Interviewer: This site on Peptidase E sets greasy strands beside glycine-rich and acidic loops, so a binder has to cover hydrophobic surface while satisfying the polar groups around it. We start from a nanobody, with both chains numbered sequentially.

The target is: MAEMVKSAEELDGTNVENYSAIFIGGGNTYKLLNDLKASGSFEKIKAYIEQDGIVFGGSAGAIIFGYDIESCAAMDKNKVGLKDTKGFDALSGYSVFAHYTNGSSRLTEQENRERTEKYTEELLRYSQEHGPVIAMPEEDTLFLNGDHLEMIGSRPYYCFEEGKRREMIP

The starting binder is: QVQLVESGGGMVQPGGSLRLSCAASGFTLSYYLSSWVRRAPGKGPEWVSTINPDGDYTNYADSVKGRFTISRDNAKNTLYLQMNSLKPEDTALYYCAAINARRNKFHWGQGTQVTVSS

Here is the predicted structure of the unmutated complex.
Amino acid sequence: MAEMVKSAEELDGTNVENYSAIFIGGGNTYKLLNDLKASGSFEKIKAYIEQDGIVFGGSAGAIIFGYDIESCAAMDKNKVGLKDTKGFDALSGYSVFAHYTNGSSRLTEQENRERTEKYTEELLRYSQEHGPVIAMPEEDTLFLNGDHLEMIGSRPYYCFEEGKRREMIP
Amino acid sequence: QVQLVESGGGMVQPGGSLRLSCAASGFTLSYYLSSWVRRAPGKGPEWVSTINPDGDYTNYADSVKGRFTISRDNAKNTLYLQMNSLKPEDTALYYCAAINARRNKFHWGQGTQVTVSS
């Protein structure tokens, strides 16, 4: 019997096509992608996506659906030395940035606004120099099933394209 | 102990109705995105419906739109799927899933069988 939902970290050595859905969770994005590529799970999940598998992604898990995880460089560090940073490329060429409008309880409101403004400047530049980015809050979940892509949640997300930001309502 | 338990499946004639329940324990369901997914015999998984944590956004697969309604009762910590005008094609094992991306948490149930046949 296929399992209903499986964490991507647990796919080692299994037949992915038997799962009813896969959840890809958070953590350091570079470490997650490196681990998936080193274990062979990356290609299995990519094939599952291409065969209309159901995938939910949040935080780092959402970022790796995109074209290139370098979009998250402002928030995650590549401590594992990953060289091939291409993700699943399941979002029509978009990369993903998570935690975009979320504050930190360790920062003041002004410090949080300044951090978001810094991310915004970096994303505008990234979208001009590298490619389009979907920037999402941590409360939203990226859902993918075949050609059906959906951002699900209660907060706006943002599309950064060619140096411009556009607010999207989920 | 964290748990999702589906119930309400069974056999029903074409055109009939069923209401599935998914009872959550050990966590607060209204903090989670919740979805129904189904798997028919010999087929891959098929997404059915999703409700967001606030409950003000719902969406449905084209194949069930207009016939199925997802809802949640926060006081009972329970997700529902009202299924009307059932067709033989709706025969499947139905699962609920709860996802909180912010907290990196997910839960799922073991499923409840729905069989639509004459």

How are substitutions judged?

Designer: Structures and binding changes alike come from a computational model of the interface, and none is measured. Each candidate is compared with its parent, the best design so far.

Interviewer: What do S34A in CDR1 and N104D in CDR3 do?

Designer: They are predicted to leave binding about the same, so the parent stays. Binder position 34 has no steady contact either way. D104, like the similarly shaped asparagine, rests against target G25 and hydrogen-bonds to the backbone of target G26.

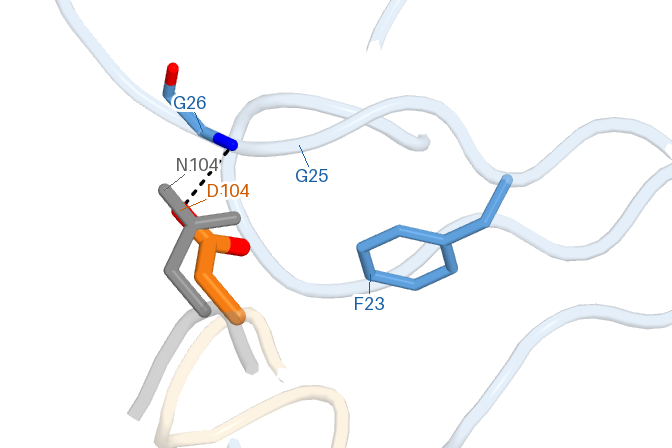
N104D beside target F23, G25 and G26, with the old side chain gray, the new one orange and target residues blue. Here and below, any dashes link polar atoms that lie close in one sampled model; the text follows the consensus of the predictions, so the two can differ.

Interviewer: And S35M in CDR1 with N59H in CDR2?

Designer: That pair is predicted to impair binding severely. In the parent, S35 grazes target F56 and N59 hydrogen-bonds to target E150. The candidate cannot be placed reliably, so neither substitution can be singled out.

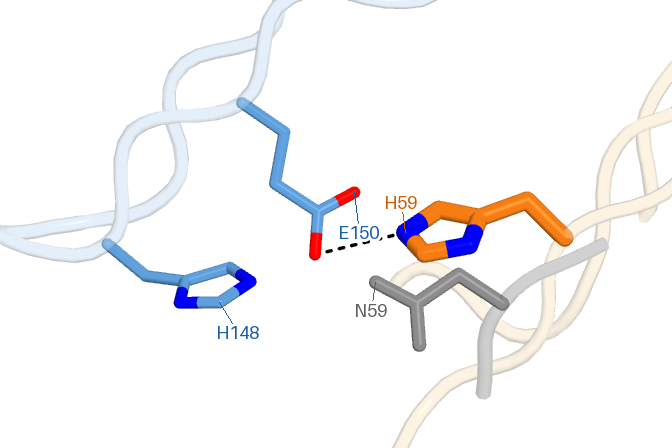
N59H with target H148 and E150.

Interviewer: What about K105E in CDR3?

Designer: It is predicted to improve binding, and this candidate becomes the parent. The lysine has no steady contact, the glutamate only brushes target F23, and binder N59 loses its packing against target E150. Those contacts don't explain the gain.

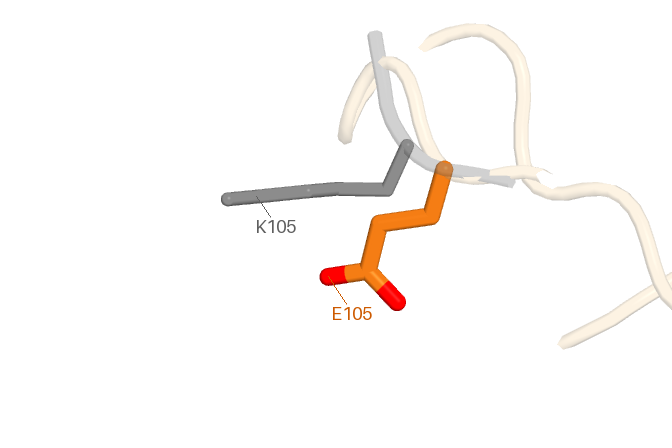
The binder's K105E substitution in close-up.

Interviewer: How do N100S and A101S, also in CDR3, fare?

Designer: Together they are predicted to improve binding, and both are carried forward. S100 lightly touches target F23, where asparagine has no steady contact. At binder position 101, packing against target T141 becomes a hydrogen bond to it. A small hydroxyl finding a partner plausibly helps, but the two substitutions aren't separated.

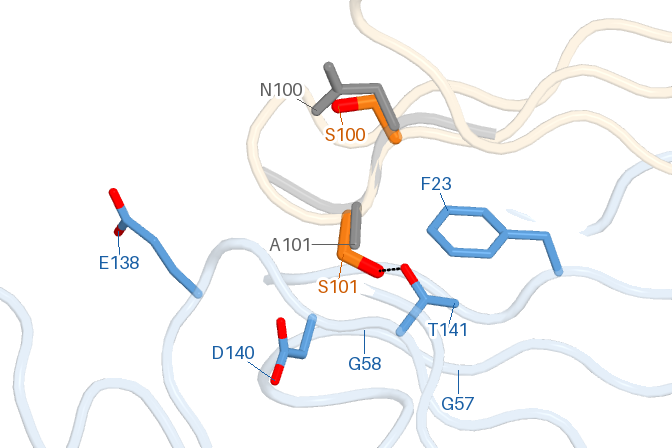
N100S and A101S among target F23, G58, D140 and T141.

Interviewer: What does N104D do alone on this parent?

Designer: Predicted binding is essentially unchanged, and N104 stays. The contacts with target G25 and G26 again persist, while binder N52 gains a hydrogen bond to the backbone of target G153. Either amide or acid seems acceptable at 104.

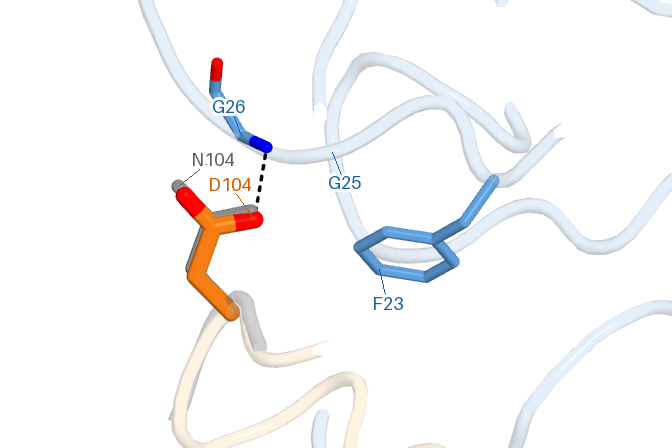
N104D near target F23, G25 and G26.

Interviewer: And Y31D in CDR1 with N52D in CDR2?

Designer: This candidate is predicted to impair binding. Position 31 makes no steady contact, and position 52 skims target I152 and G153, both before and after. Binder D54 loses its hydrogen bond to target S154. Extra negative charge near D54 might unsettle the loop, though either substitution could be responsible.

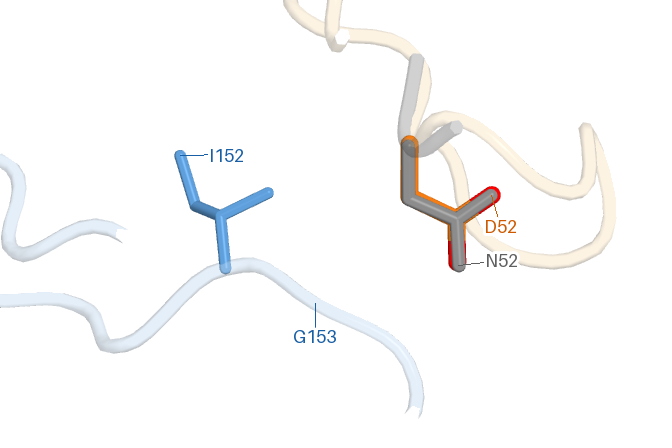
N52D beside target I152 and G153.

Interviewer: What happens with L33M in CDR1?

Designer: Little change in binding is predicted, so leucine stays. Both side chains lie against target F56, T141 and I152, suggesting that flexible methionine fills the same space. Binder N52 and S101 gain hydrogen bonds to the target backbone, and D54 packs against target S154, without evident benefit.

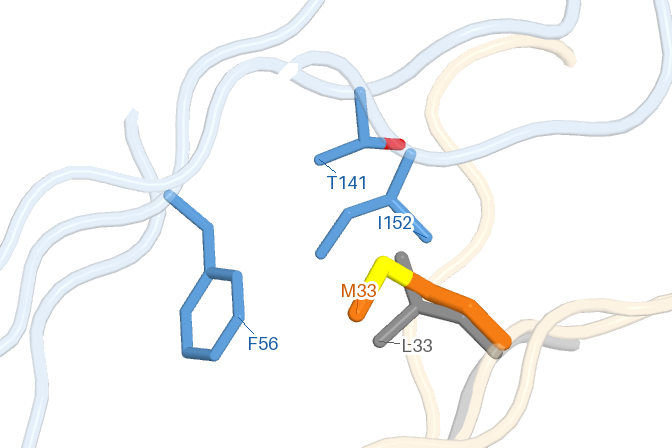
L33M with target F56, T141 and I152.

Interviewer: And D54S in CDR2?

Designer: Binding is predicted to hold level, and the parent is kept. Aspartate hydrogen-bonds to target S154, whereas serine hardly reaches it. That bond seems to be worth little, perhaps because water can replace it.

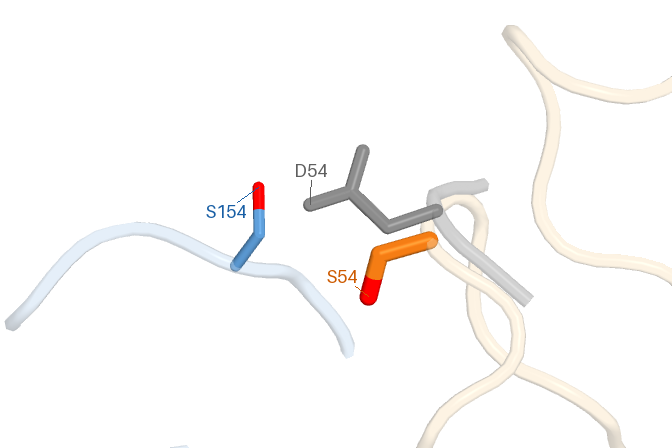
D54S next to target S154.

Interviewer: How about N59R in CDR2 with R102H in CDR3?

Designer: They are predicted to impair binding sharply. R59 trades asparagine's hydrogen bond to target E150 for packing and a salt bridge, and bonds to the backbone of target P170. H102 still lies against target E138 but loses arginine's salt bridge and backbone hydrogen bond there, along with contact to target E139. Binder Y57 gains contact with target I152 and P170, while binder L33 leaves target F56 and T141. The binder may be shifting away from the central patch.

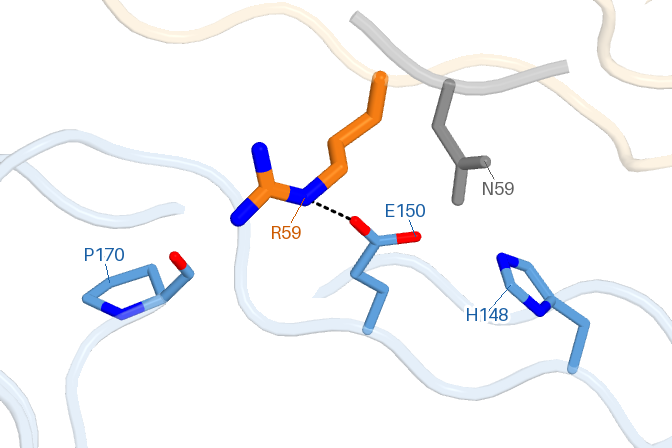
N59R with target H148, E150 and P170.

Interviewer: What does S100I in CDR3 do?

Designer: It is predicted to impair binding greatly. Serine's light touch on target F23 disappears, and isoleucine finds no steady partner. Binder L33 also loses target F56, and framework R39 loses its hydrogen bond to target S20. Since both asparagine and serine are accommodated, a branched hydrophobic residue may distort the loop.

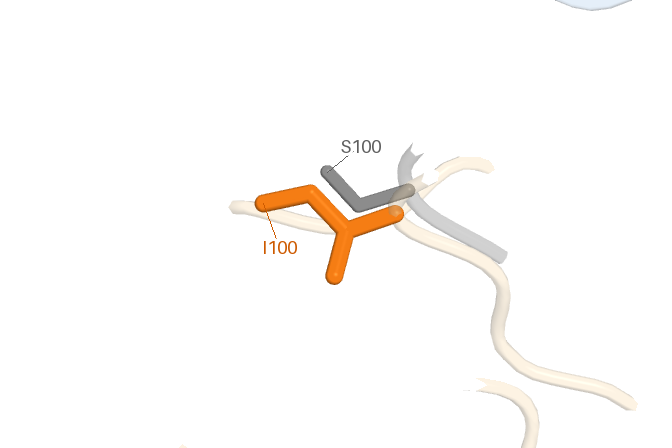
The binder's S100I substitution in close-up.

Interviewer: And its neighbor, I99W?

Designer: Tryptophan there is predicted to impair binding severely. I99 nestles against target F23 and F56, an aliphatic side chain meeting aromatic rings. The candidate has no dependable bound arrangement, so it is only an inference that the indole is too large.

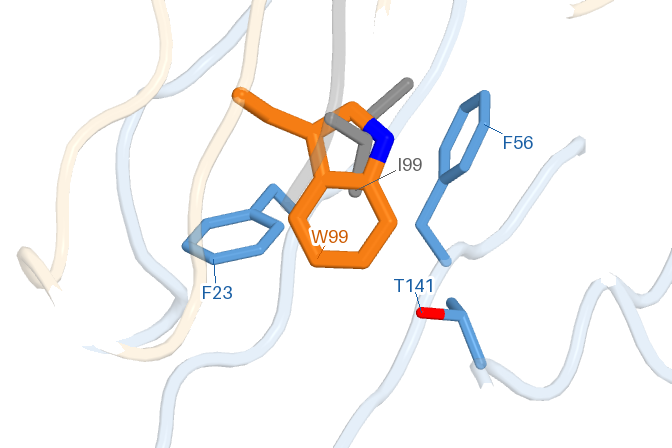
I99W with target F23, F56 and T141.

Interviewer: What about I99S, together with T50I in CDR2?

Designer: This too is predicted to impair binding heavily. In the parent, T50 contacts target I152 and I99 covers the target's phenylalanines; the candidate's placement is uncertain. Serine would plausibly leave those rings poorly covered, though T50I may contribute.

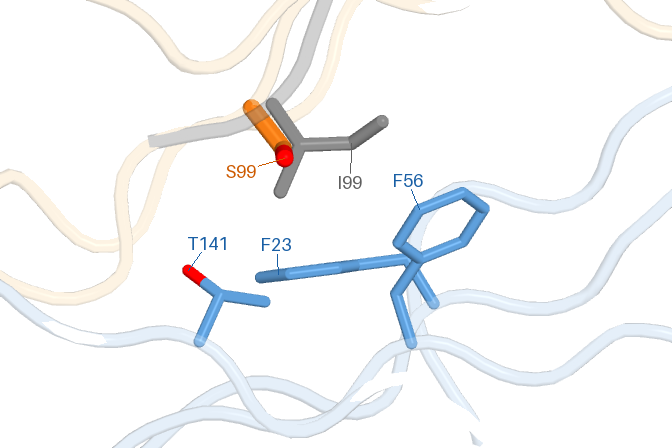
I99S with target F23, F56 and T141.

Interviewer: How does S35E in CDR1 fare?

Designer: It is predicted to impair binding drastically. Serine just reaches target F56, and with glutamate no trustworthy complex emerges. Burying a charge there could be costly, but the methionine-containing candidate also fares badly, so limited room may be the shared cause.

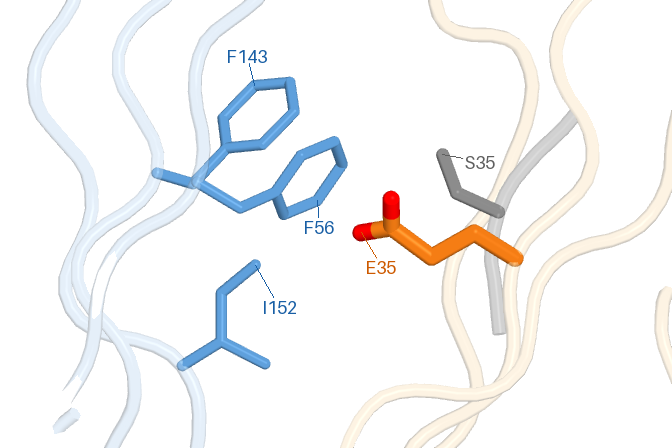
S35E near target F56, F143 and I152.

Interviewer: And S101V with E105K in CDR3?

Designer: The pair is predicted to impair binding strongly. Valine lacks the hydroxyl that bonds to target T141, and lysine replaces a glutamate that brushes target M4 and F23, undoing an earlier gain. With no reliable structure for the candidate, the loss can't be apportioned.

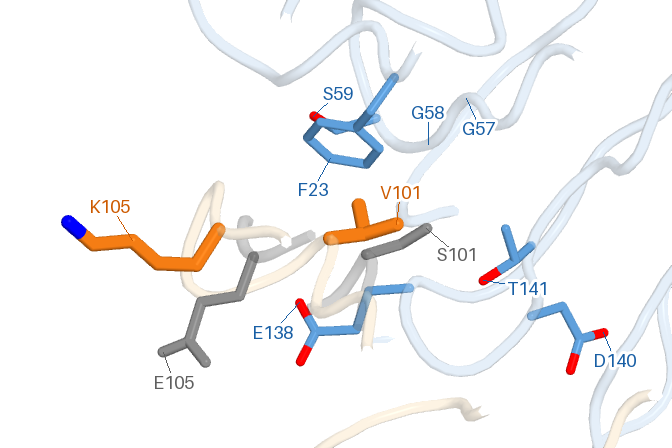
S101V and E105K with target F23, G58, D140 and T141.

Interviewer: What about S101T?

Designer: Threonine is predicted to impair binding. It keeps the hydrogen bond to target T141, adds one to the backbone of target D140 and presses against target G58, but binder R102 loses contact with target E139. The extra methyl may nudge the loop, which would fit the valine candidate and the tolerance of small alanine.

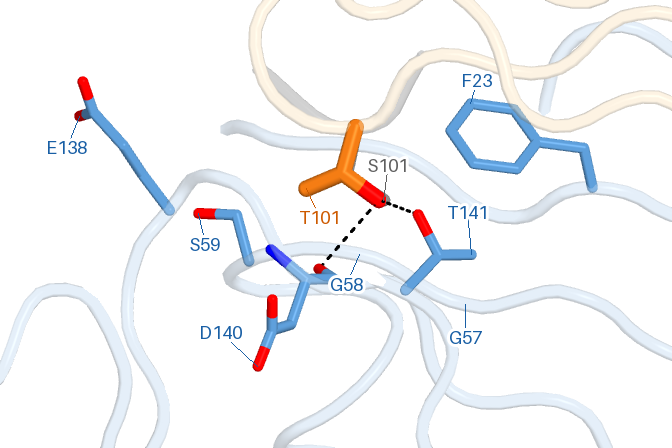
S101T among target G58, E138, D140 and T141.

Interviewer: And L33F in CDR1 with F106I in CDR3?

Designer: Together they are predicted to impair binding severely. The parent's L33 sits against target F56, T141 and I152, and its F106 spans target M4, A21, I22 and F23. The candidate cannot be positioned with confidence. A ring might crowd the first site, or isoleucine might underfill the second.

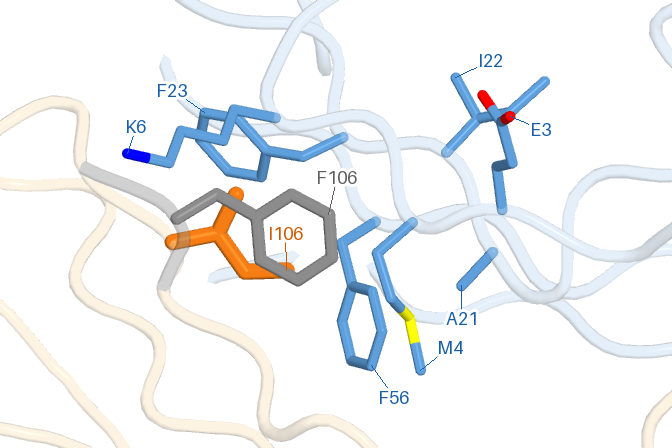
F106I with target M4, A21, I22 and F23.

Interviewer: What does N59R do alone?

Designer: By itself it is predicted to impair binding sharply. Arginine again replaces the hydrogen bond to target E150 with packing and a salt bridge, and reaches the backbone of target P170, while binder Y57 gains target I152 and P170. Yet binder W47 loses target H148, and binder D54 loses its bond to target S154. Fitting the long side chain may cost more than the charge pair returns. R102H is thus unnecessary for a large loss, and its own effect remains unknown.

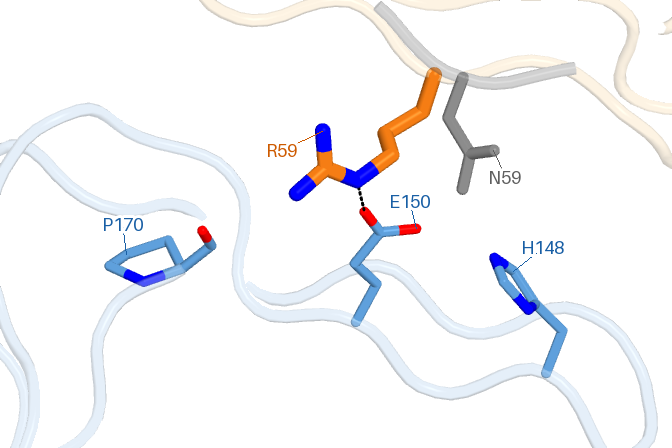
N59R beside target H148, E150 and P170.

Interviewer: Which design comes out best overall?

Designer: The one carrying N100S, A101S and K105E. Together they are predicted to improve binding greatly over the start, with a confidently modelled interface.

Its sequence is: QVQLVESGGGMVQPGGSLRLSCAASGFTLSYYLSSWVRRAPGKGPEWVSTINPDGDYTNYADSVKGRFTISRDNAKNTLYLQMNSLKPEDTALYYCAAISSRRNEFHWGQGTQVTVSS

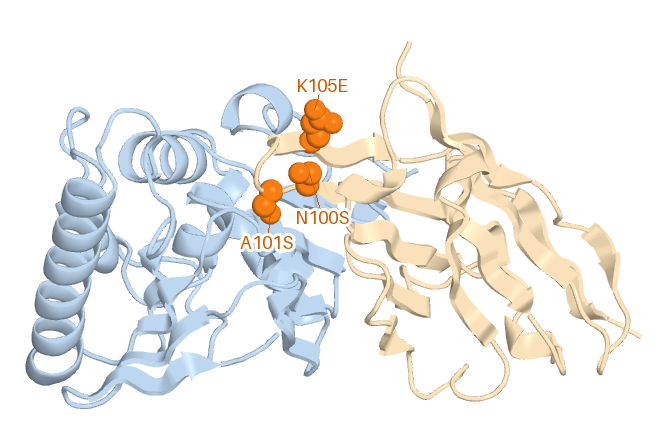
The final complex, with the target pale blue, the binder pale orange and side chains that differ from the start as orange spheres.

Interviewer: So what does this target want from a binder?

Designer: The predictions favor closely fitted hydrophobic side chains over the target's strands: leucine or methionine at binder position 33, isoleucine at 99 and probably phenylalanine at 106. Framework V37, P45, W47 and W108 extend that cover and R39 adds hydrogen bonds, though none of these is varied.

Around that center, they favor serine at binder positions 35, 100 and 101, glutamate at 105, and asparagine at 59 facing target E150. Binder R102 pairs with target E138, while position 104 accepts asparagine or aspartate, and 54 aspartate or serine.

They disfavor long side chains at binder position 35, branching close to the backbone at 100 or 101, tryptophan at 99 and arginine at 59. An added salt bridge or hydrogen bond is not expected to help if making it disturbs the surrounding fit.